# Side-chain substitutions in a nanobody designed against Prp

The target is the ribosomal processing cysteine protease Prp from Thermovirga, possibly one domain of it: MTNVRIYREGRKIKAIEVEGHSGYDEYGKDIVCSALSTVVQMVELGIREVLKCSGYDVKQDKERGFMGIYLLDSEDCEKAQILLETAAKSLKAIENGYGDYVKVWEVAHND

The starting nanobody is: EVQLVESGGGLVQPGGSLRLSCAASGRTSSINSKGWYRQAPGKGRELVAGIRVIINIKGYADSVKGRFTISRDNAKNTLYLQMNSLRPEDTAVYYCAFDDIAISPSGAEEVDYWGQGTLVTVSS

Predicted complex (target, then binder):
Amino acid sequence: MTNVRIYREGRKIKAIEVEGHSGYDEYGKDIVCSALSTVVQMVELGIREVLKCSGYDVKQDKERGFMGIYLLDSEDCEKAQILLETAAKSLKAIENGYGDYVKVWEVAHND
Amino acid sequence: EVQLVESGGGLVQPGGSLRLSCAASGRTSSINSKGWYRQAPGKGRELVAGIRVIINIKGYADSVKGRFTISRDNAKNTLYLQMNSLRPEDTAVYYCAFDDIAISPSGAEEVDYWGQGTLVTVSS
């Protein structure tokens, strides 16, 4: 089971995390995990190369199948929300097609 | 190496309150997740509350939302769990957990550091 966690502060997305393996692996290939990772990697690429924002961080752990992207508290790229919301919708669409292997969780901000 | 020591457990009546503390020692600069799990007799460990340090966002299990509050004191390197409106089903051993990456409801086996636990009993 791959878990996707979307962290929000109010309406704005602060982070997206993808963790775990889908269990969709008959020949050592996990196309569901690859699709989820690609969505998150596109967000990072867009923030870094297209928007050229620096107020973000990425954490990865290959052993756990983990990738997370985080908007830091420093004032930064408002347009990153377009990328993050698009990613959230894409991840939910993958969950709709592969719900036995993917679960999307909405995590509210609490200060 | 990180060492975690919980305190503050005990016997309390339904409706009462307790505050758990988790004193951390060692190098904690790489820790990105801090939280509390609990384990009732005969059950697995359940994530109760957590903080994602890098974005300072807190999360709670549905069963404790509105009753429990996680907080921290960075100067004392201490994590807290304020438990209000306690119920008999909150009876469990409560464990402090720190991880370099993430803690989650399904991820107890991947936690880097555990405390020894502190018993909370909610009973008349």

Numbering is sequential along each chain. The site lies mainly on the target's strands, where the aromatic Tyr7, Phe66 and Tyr70 mix with the charged Arg5, Glu17 and Glu19, and extends to the helical Arg64. The nanobody binds it in the model chiefly through CDR2 and CDR3. All structures and outcomes here are computed, and remain plausible predictions that no measurement has verified. Each candidate is compared with the reference, the best design up to that point.

## Asp100 to Lys

Changing Asp100 to Lys leaves predicted affinity about the same, and the substitution is not kept. Neither side chain at this CDR3 position steadily touches the target, which probably explains the tolerance of charge reversal.

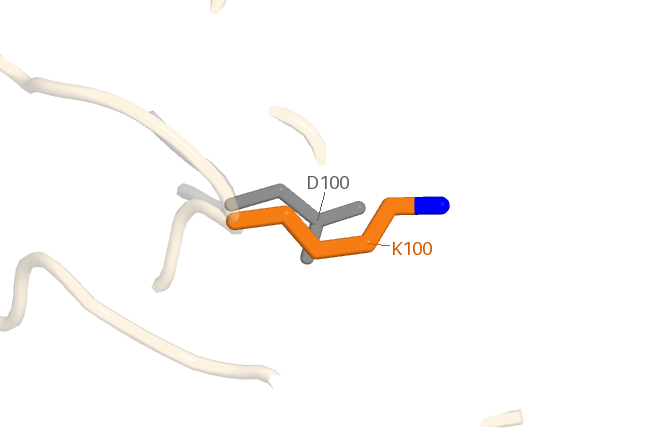
Asp100 to Lys, with the old side chain gray and the new orange; target residues, blue in close-ups, are too distant to appear. The close-ups each come from a single predicted structure, whose polar contacts are dashed; the text goes by what most predictions agree on, which may be fewer bonds.

## Arg52 to Asn and Ile101 to Leu

Arg52 to Asn with Ile101 to Leu is computed to be roughly neutral, so the reference stands. In CDR2, Asn52 trades a salt bridge with target Glu17 for a hydrogen bond, and no longer places positive charge beside target Arg5. In CDR3, Leu101 retains packing against target Arg64 and Phe66 and adds Asp61. Gains and losses may cancel.

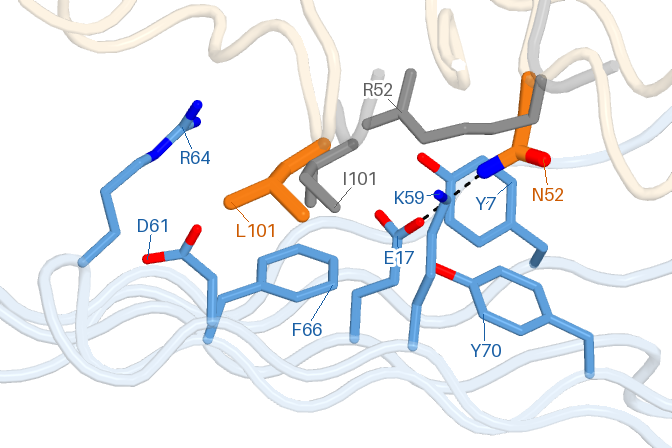
Arg52 to Asn and Ile101 to Leu, with target residues including Tyr7, Glu17, Arg64 and Phe66.

## Glu110 to Trp

Predicted affinity rises when Glu110 becomes Trp, and this candidate becomes the reference. The CDR3 glutamate forms a salt bridge with target Arg64; tryptophan instead lies against Arg64 and Glu63, with a backbone hydrogen bond to Arg64. Binder Ser104 also gains a hydrogen bond to target Glu19. A broad aromatic face apparently suits the arginine better than an opposite charge does.

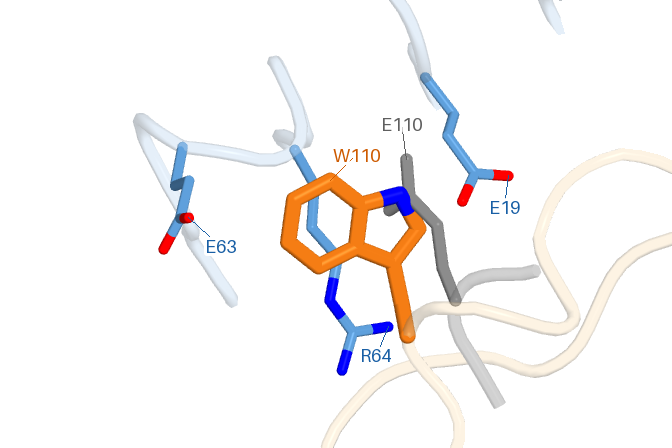
Glu110 to Trp, with target Glu19, Glu63 and Arg64.

## Asn32 to Gly and Trp110 to Arg

Asn32 to Gly with Trp110 to Arg gives a far poorer predicted binder, which is discarded. No reliable binding pose emerges. Glycine removes the CDR1 side chain that rests on target Lys59, and arginine would bring like charge toward target Arg64; either could be responsible.

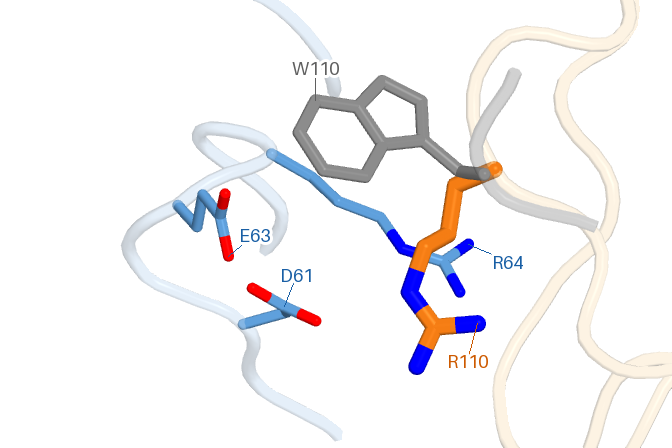
Trp110 to Arg, overlaid on the earlier design's pose, with target Asp61, Glu63 and Arg64.

## Lys58 to Asn and Gly107 to His

The candidate carrying Lys58 to Asn and Gly107 to His is superior by the score, and both are retained. Asn58 in CDR2 gives up a salt bridge with target Asp111, while His107 in CDR3 only grazes target Glu19. The benefit may be indirect, since binder Ser106 gains a hydrogen bond to target Asn3 and binder Trp110 shifts its packing from target Glu63 to Glu19.

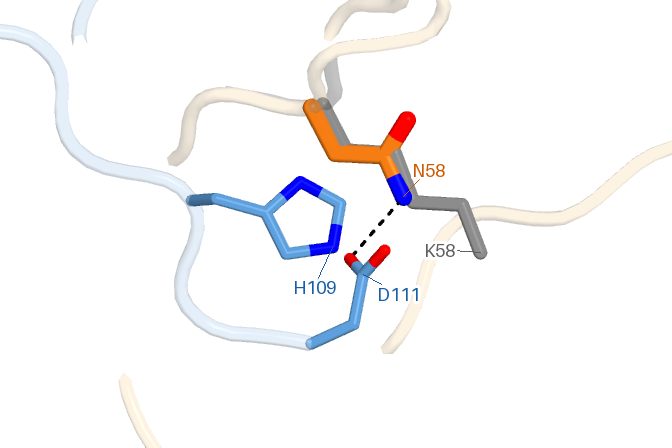
Lys58 to Asn, with target His109 and Asp111.

## Arg52 to Asn and Pro105 to Glu

Combining Arg52 to Asn with Pro105 to Glu is computed to be favorable, making this the reference. Asn52 hydrogen-bonds to target Tyr7 and Glu17 without arginine's like charge near Arg5. Where the CDR3 proline scarcely reaches target Arg5, Glu105 forms a salt bridge with it and packs against target Trp105, although it sits near the acidic Glu19. Both substitutions plausibly improve the electrostatics around Arg5.

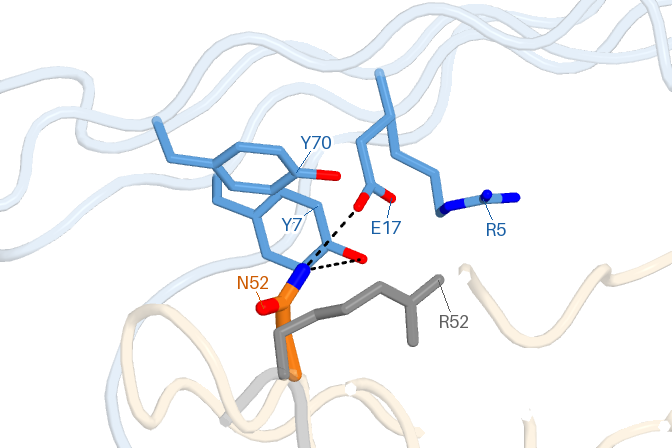
Arg52 to Asn, with target Arg5, Tyr7, Glu17 and Tyr70.

## His107 to Val and Trp110 to Glu

With His107 to Val and Trp110 to Glu, predicted affinity falls sharply, and neither is adopted. Valine loses the hydrogen bond that His107 now makes to the backbone of target Met1. Glu110 restores the salt bridge with target Arg64, but replaces aromatic packing with negative charge beside target Glu19. The binder's Ser104 and Glu105 also lose their bonds to target Glu19 and Arg5, respectively.

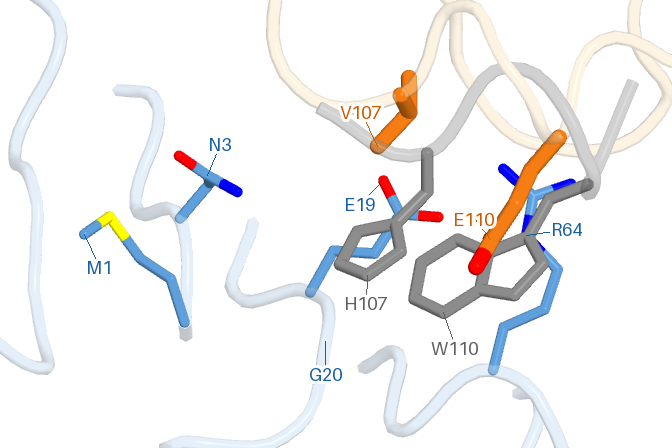
Trp110 to Glu and His107 to Val, with target Met1, Asn3, Glu19, Gly20 and Arg64.

## Asn52 to Trp and Ser104 to Tyr

Asn52 to Trp together with Ser104 to Tyr is far inferior by the score and is dropped. The model cannot place this nanobody with confidence. Both original residues are small hydrogen-bonding partners, Asn52 for target Tyr7 and Glu17, and Ser104 for target Asn3 and Glu19, so large rings may not fit.

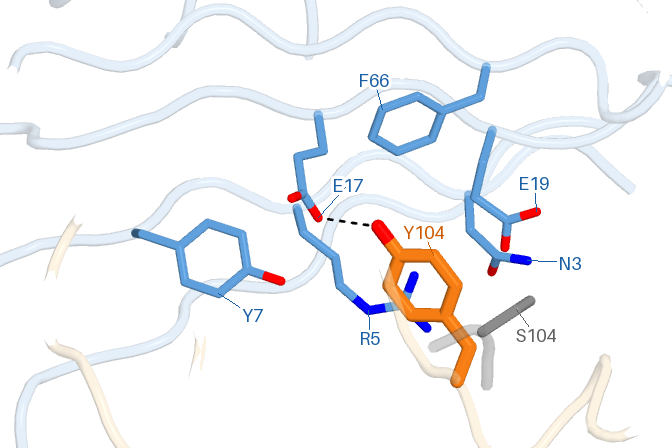
Ser104 to Tyr, with target residues including Asn3, Arg5 and Glu19.

## Ser106 to Lys and Trp110 to Glu

Predicted affinity is much lower for Ser106 to Lys with Trp110 to Glu, leaving the reference unchanged. Lysine forfeits serine's hydrogen bond to target Asn3. Glu110 again sits near target Glu19, and binder Ser104 and Glu105 lose the same bonds as before. This repetition implicates the loss of tryptophan, though lysine may contribute.

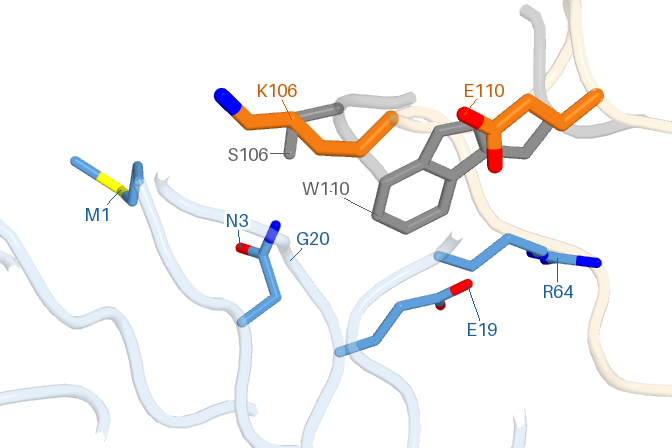
Trp110 to Glu and Ser106 to Lys, with target Met1, Asn3, Glu19, Gly20 and Arg64.

## Ile54 to Leu and Ala102 to Ile

Ile54 to Leu plus Ala102 to Ile is computed to be strongly unfavorable and is set aside. Leu54 in CDR2 keeps its contacts and adds target Leu72, while Ile102 in CDR3 preserves those with target Arg64 and Phe66. However, binder Asn52 leaves target Tyr7, and binder Glu105 leaves target Trp105. The altered shapes may displace neighboring residues.

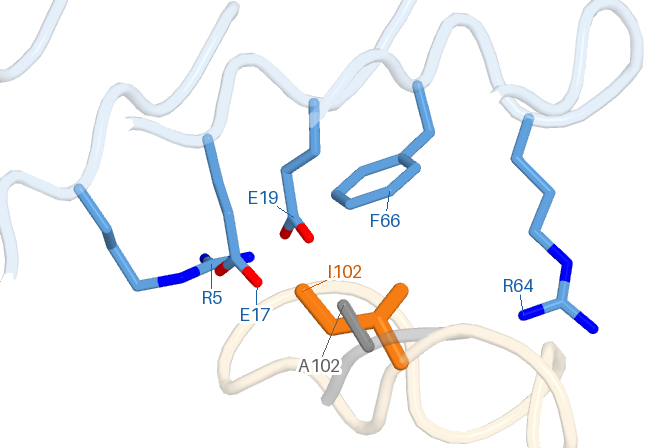
Ala102 to Ile, with target Arg5, Glu17, Glu19, Arg64 and Phe66.

## Glu105 to Ser

Replacing Glu105 with Ser yields a poorer predicted binder, so glutamate stays. Serine loses the salt bridge with target Arg5 and hardly reaches target Trp105, while binder Asn52 loses its hydrogen bond to target Tyr7. Glutamate's charge and reach therefore seem to outweigh any repulsion from target Glu19.

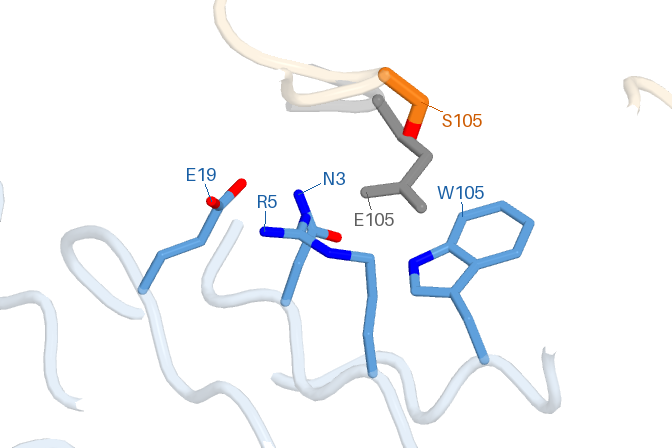
Glu105 to Ser, with target Asn3, Arg5, Glu19 and Trp105.

## Asp100 to Lys and Ile103 to Leu

Predicted affinity is higher with Asp100 to Lys and Ile103 to Leu, and both enter the reference. The contacts offer no explanation: binder position 100 still has no steady partner, and either side chain at 103 only brushes target Arg5. The earlier neutrality of Lys100 points toward leucine, but that result comes from a different background.

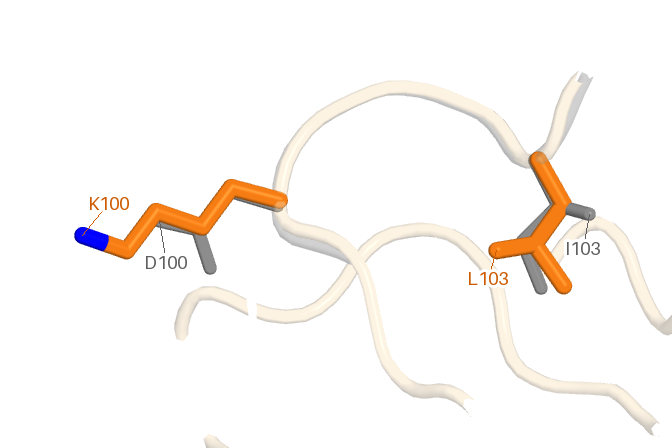
Ile103 to Leu and Asp100 to Lys, with no target residue near enough to draw.

## Ile55 to Phe and Ser104 to Asn

Ile55 to Phe with Ser104 to Asn is a much poorer predicted binder and is not retained. Its pose is uncertain. Ile55 in CDR2 nestles against target Tyr7, Lys14 and Tyr70, and Ser104 hydrogen-bonds to target Glu19; either larger replacement could crowd its surroundings.

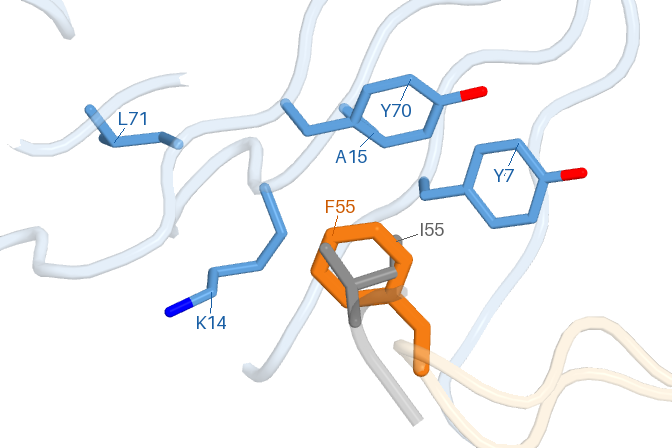
Ile55 to Phe, with target residues including Tyr7, Lys14 and Tyr70.

## Ile54 to Tyr and Asp99 to Val

For Ile54 to Tyr with Asp99 to Val, predicted affinity falls steeply, and the reference holds. Tyr54 adds a hydrogen bond to target Asp57 and wider packing. In CDR3, Val99 loses the salt bridge with target Arg64, and binder Ile101 and Ala102 also lose contacts with that arginine. Aspartate may hold this part of the loop in place.

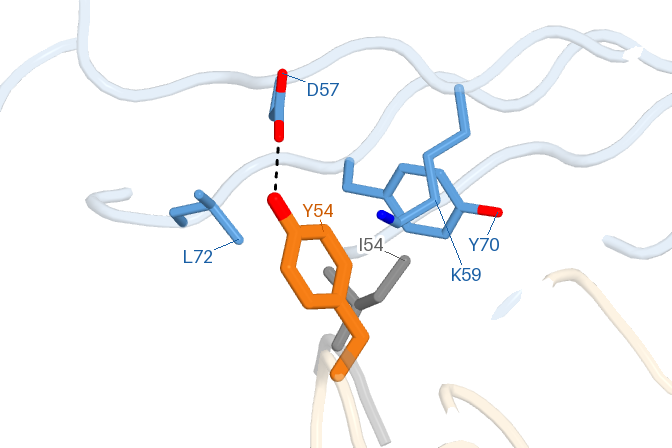
Ile54 to Tyr, with target Asp57, Lys59, Tyr70 and Leu72.

## Ile101 to His and Trp110 to Thr

The pairing of Ile101 to His and Trp110 to Thr is far inferior by the score and is rejected. His101 retains its packing and adds a hydrogen bond to target Asp61, but Thr110 makes only marginal contact with target Arg64. Binder Ala102 and Ser104 also separate from target Phe66 and Glu19, respectively. Threonine is probably too small to replace the indole ring.

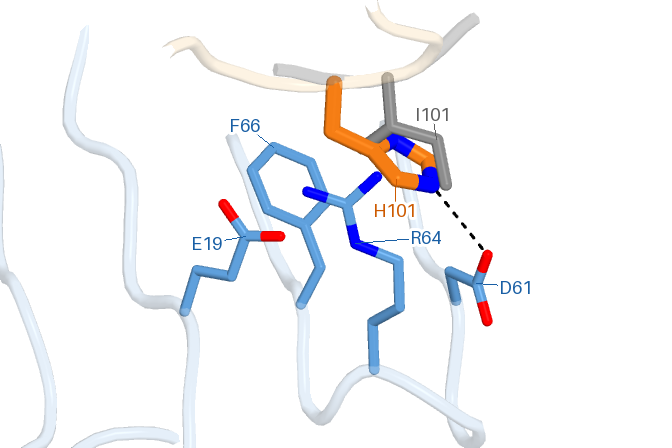
Ile101 to His, with target Glu19, Asp61, Arg64 and Phe66.

## Ile55 to Leu and Ile57 to Val

Ile55 to Leu with Ile57 to Val is computed to be highly unfavorable, and both isoleucines remain. In CDR2, Leu55 adds contact with target Ala15, Val57 exchanges target Lys14 for His109, and binder Ile54 slips off target Tyr70. These modest shifts do not fully explain the loss, but suggest that precise shape matters here.

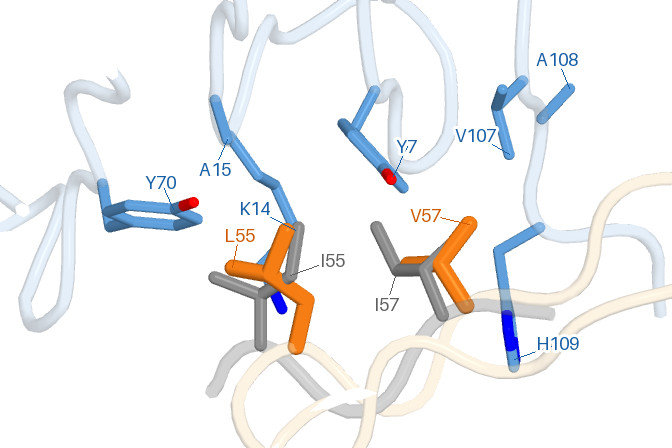
Ile55 to Leu and Ile57 to Val, with target residues including Tyr7, Lys14, Tyr70 and His109.

## What the target favors

The best design has far higher predicted affinity than the start and a confidently modelled interface. It carries Asn52, Asn58, Lys100, Leu103, Glu105, His107 and Trp110: EVQLVESGGGLVQPGGSLRLSCAASGRTSSINSKGWYRQAPGKGRELVAGINVIININGYADSVKGRFTISRDNAKNTLYLQMNSLRPEDTAVYYCAFDKIALSESHAEWVDYWGQGTLVTVSS

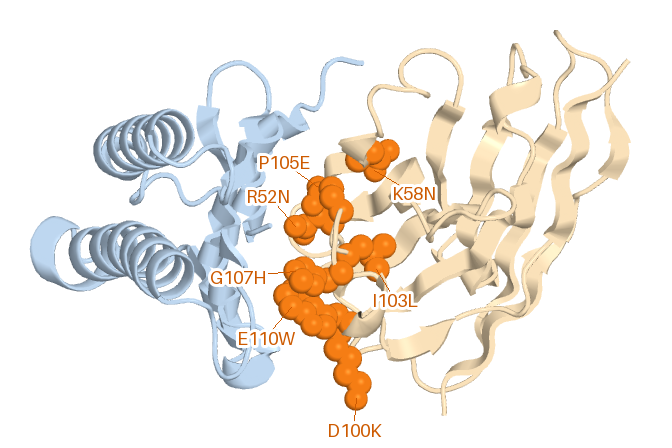
The final complex, with the target pale blue, the binder pale orange and substituted side chains as orange spheres.

The predictions favor a CDR3 that surrounds target Arg64 with the acidic Asp99 and Asp112, the compact hydrophobic Ile101 and Ala102, and the aromatic Trp110. They also favor a glutamate at binder position 105 to pair with target Arg5, and the small polar Asn52, Ser104 and Ser106 to hydrogen-bond with target Glu17, Glu19 and Asn3, respectively. Isoleucines at binder positions 54, 55 and 57 cover the patch around target Tyr7 and Tyr70.

The predictions argue against charged or small residues at binder position 110, added bulk at 52, 102 or 104, loss of the acids at 99 and 105, and reshaping of the CDR2 isoleucines. Most of these inferences rest on paired substitutions; the preferences for Trp110 over Glu and for Glu105 over Ser have the most direct support.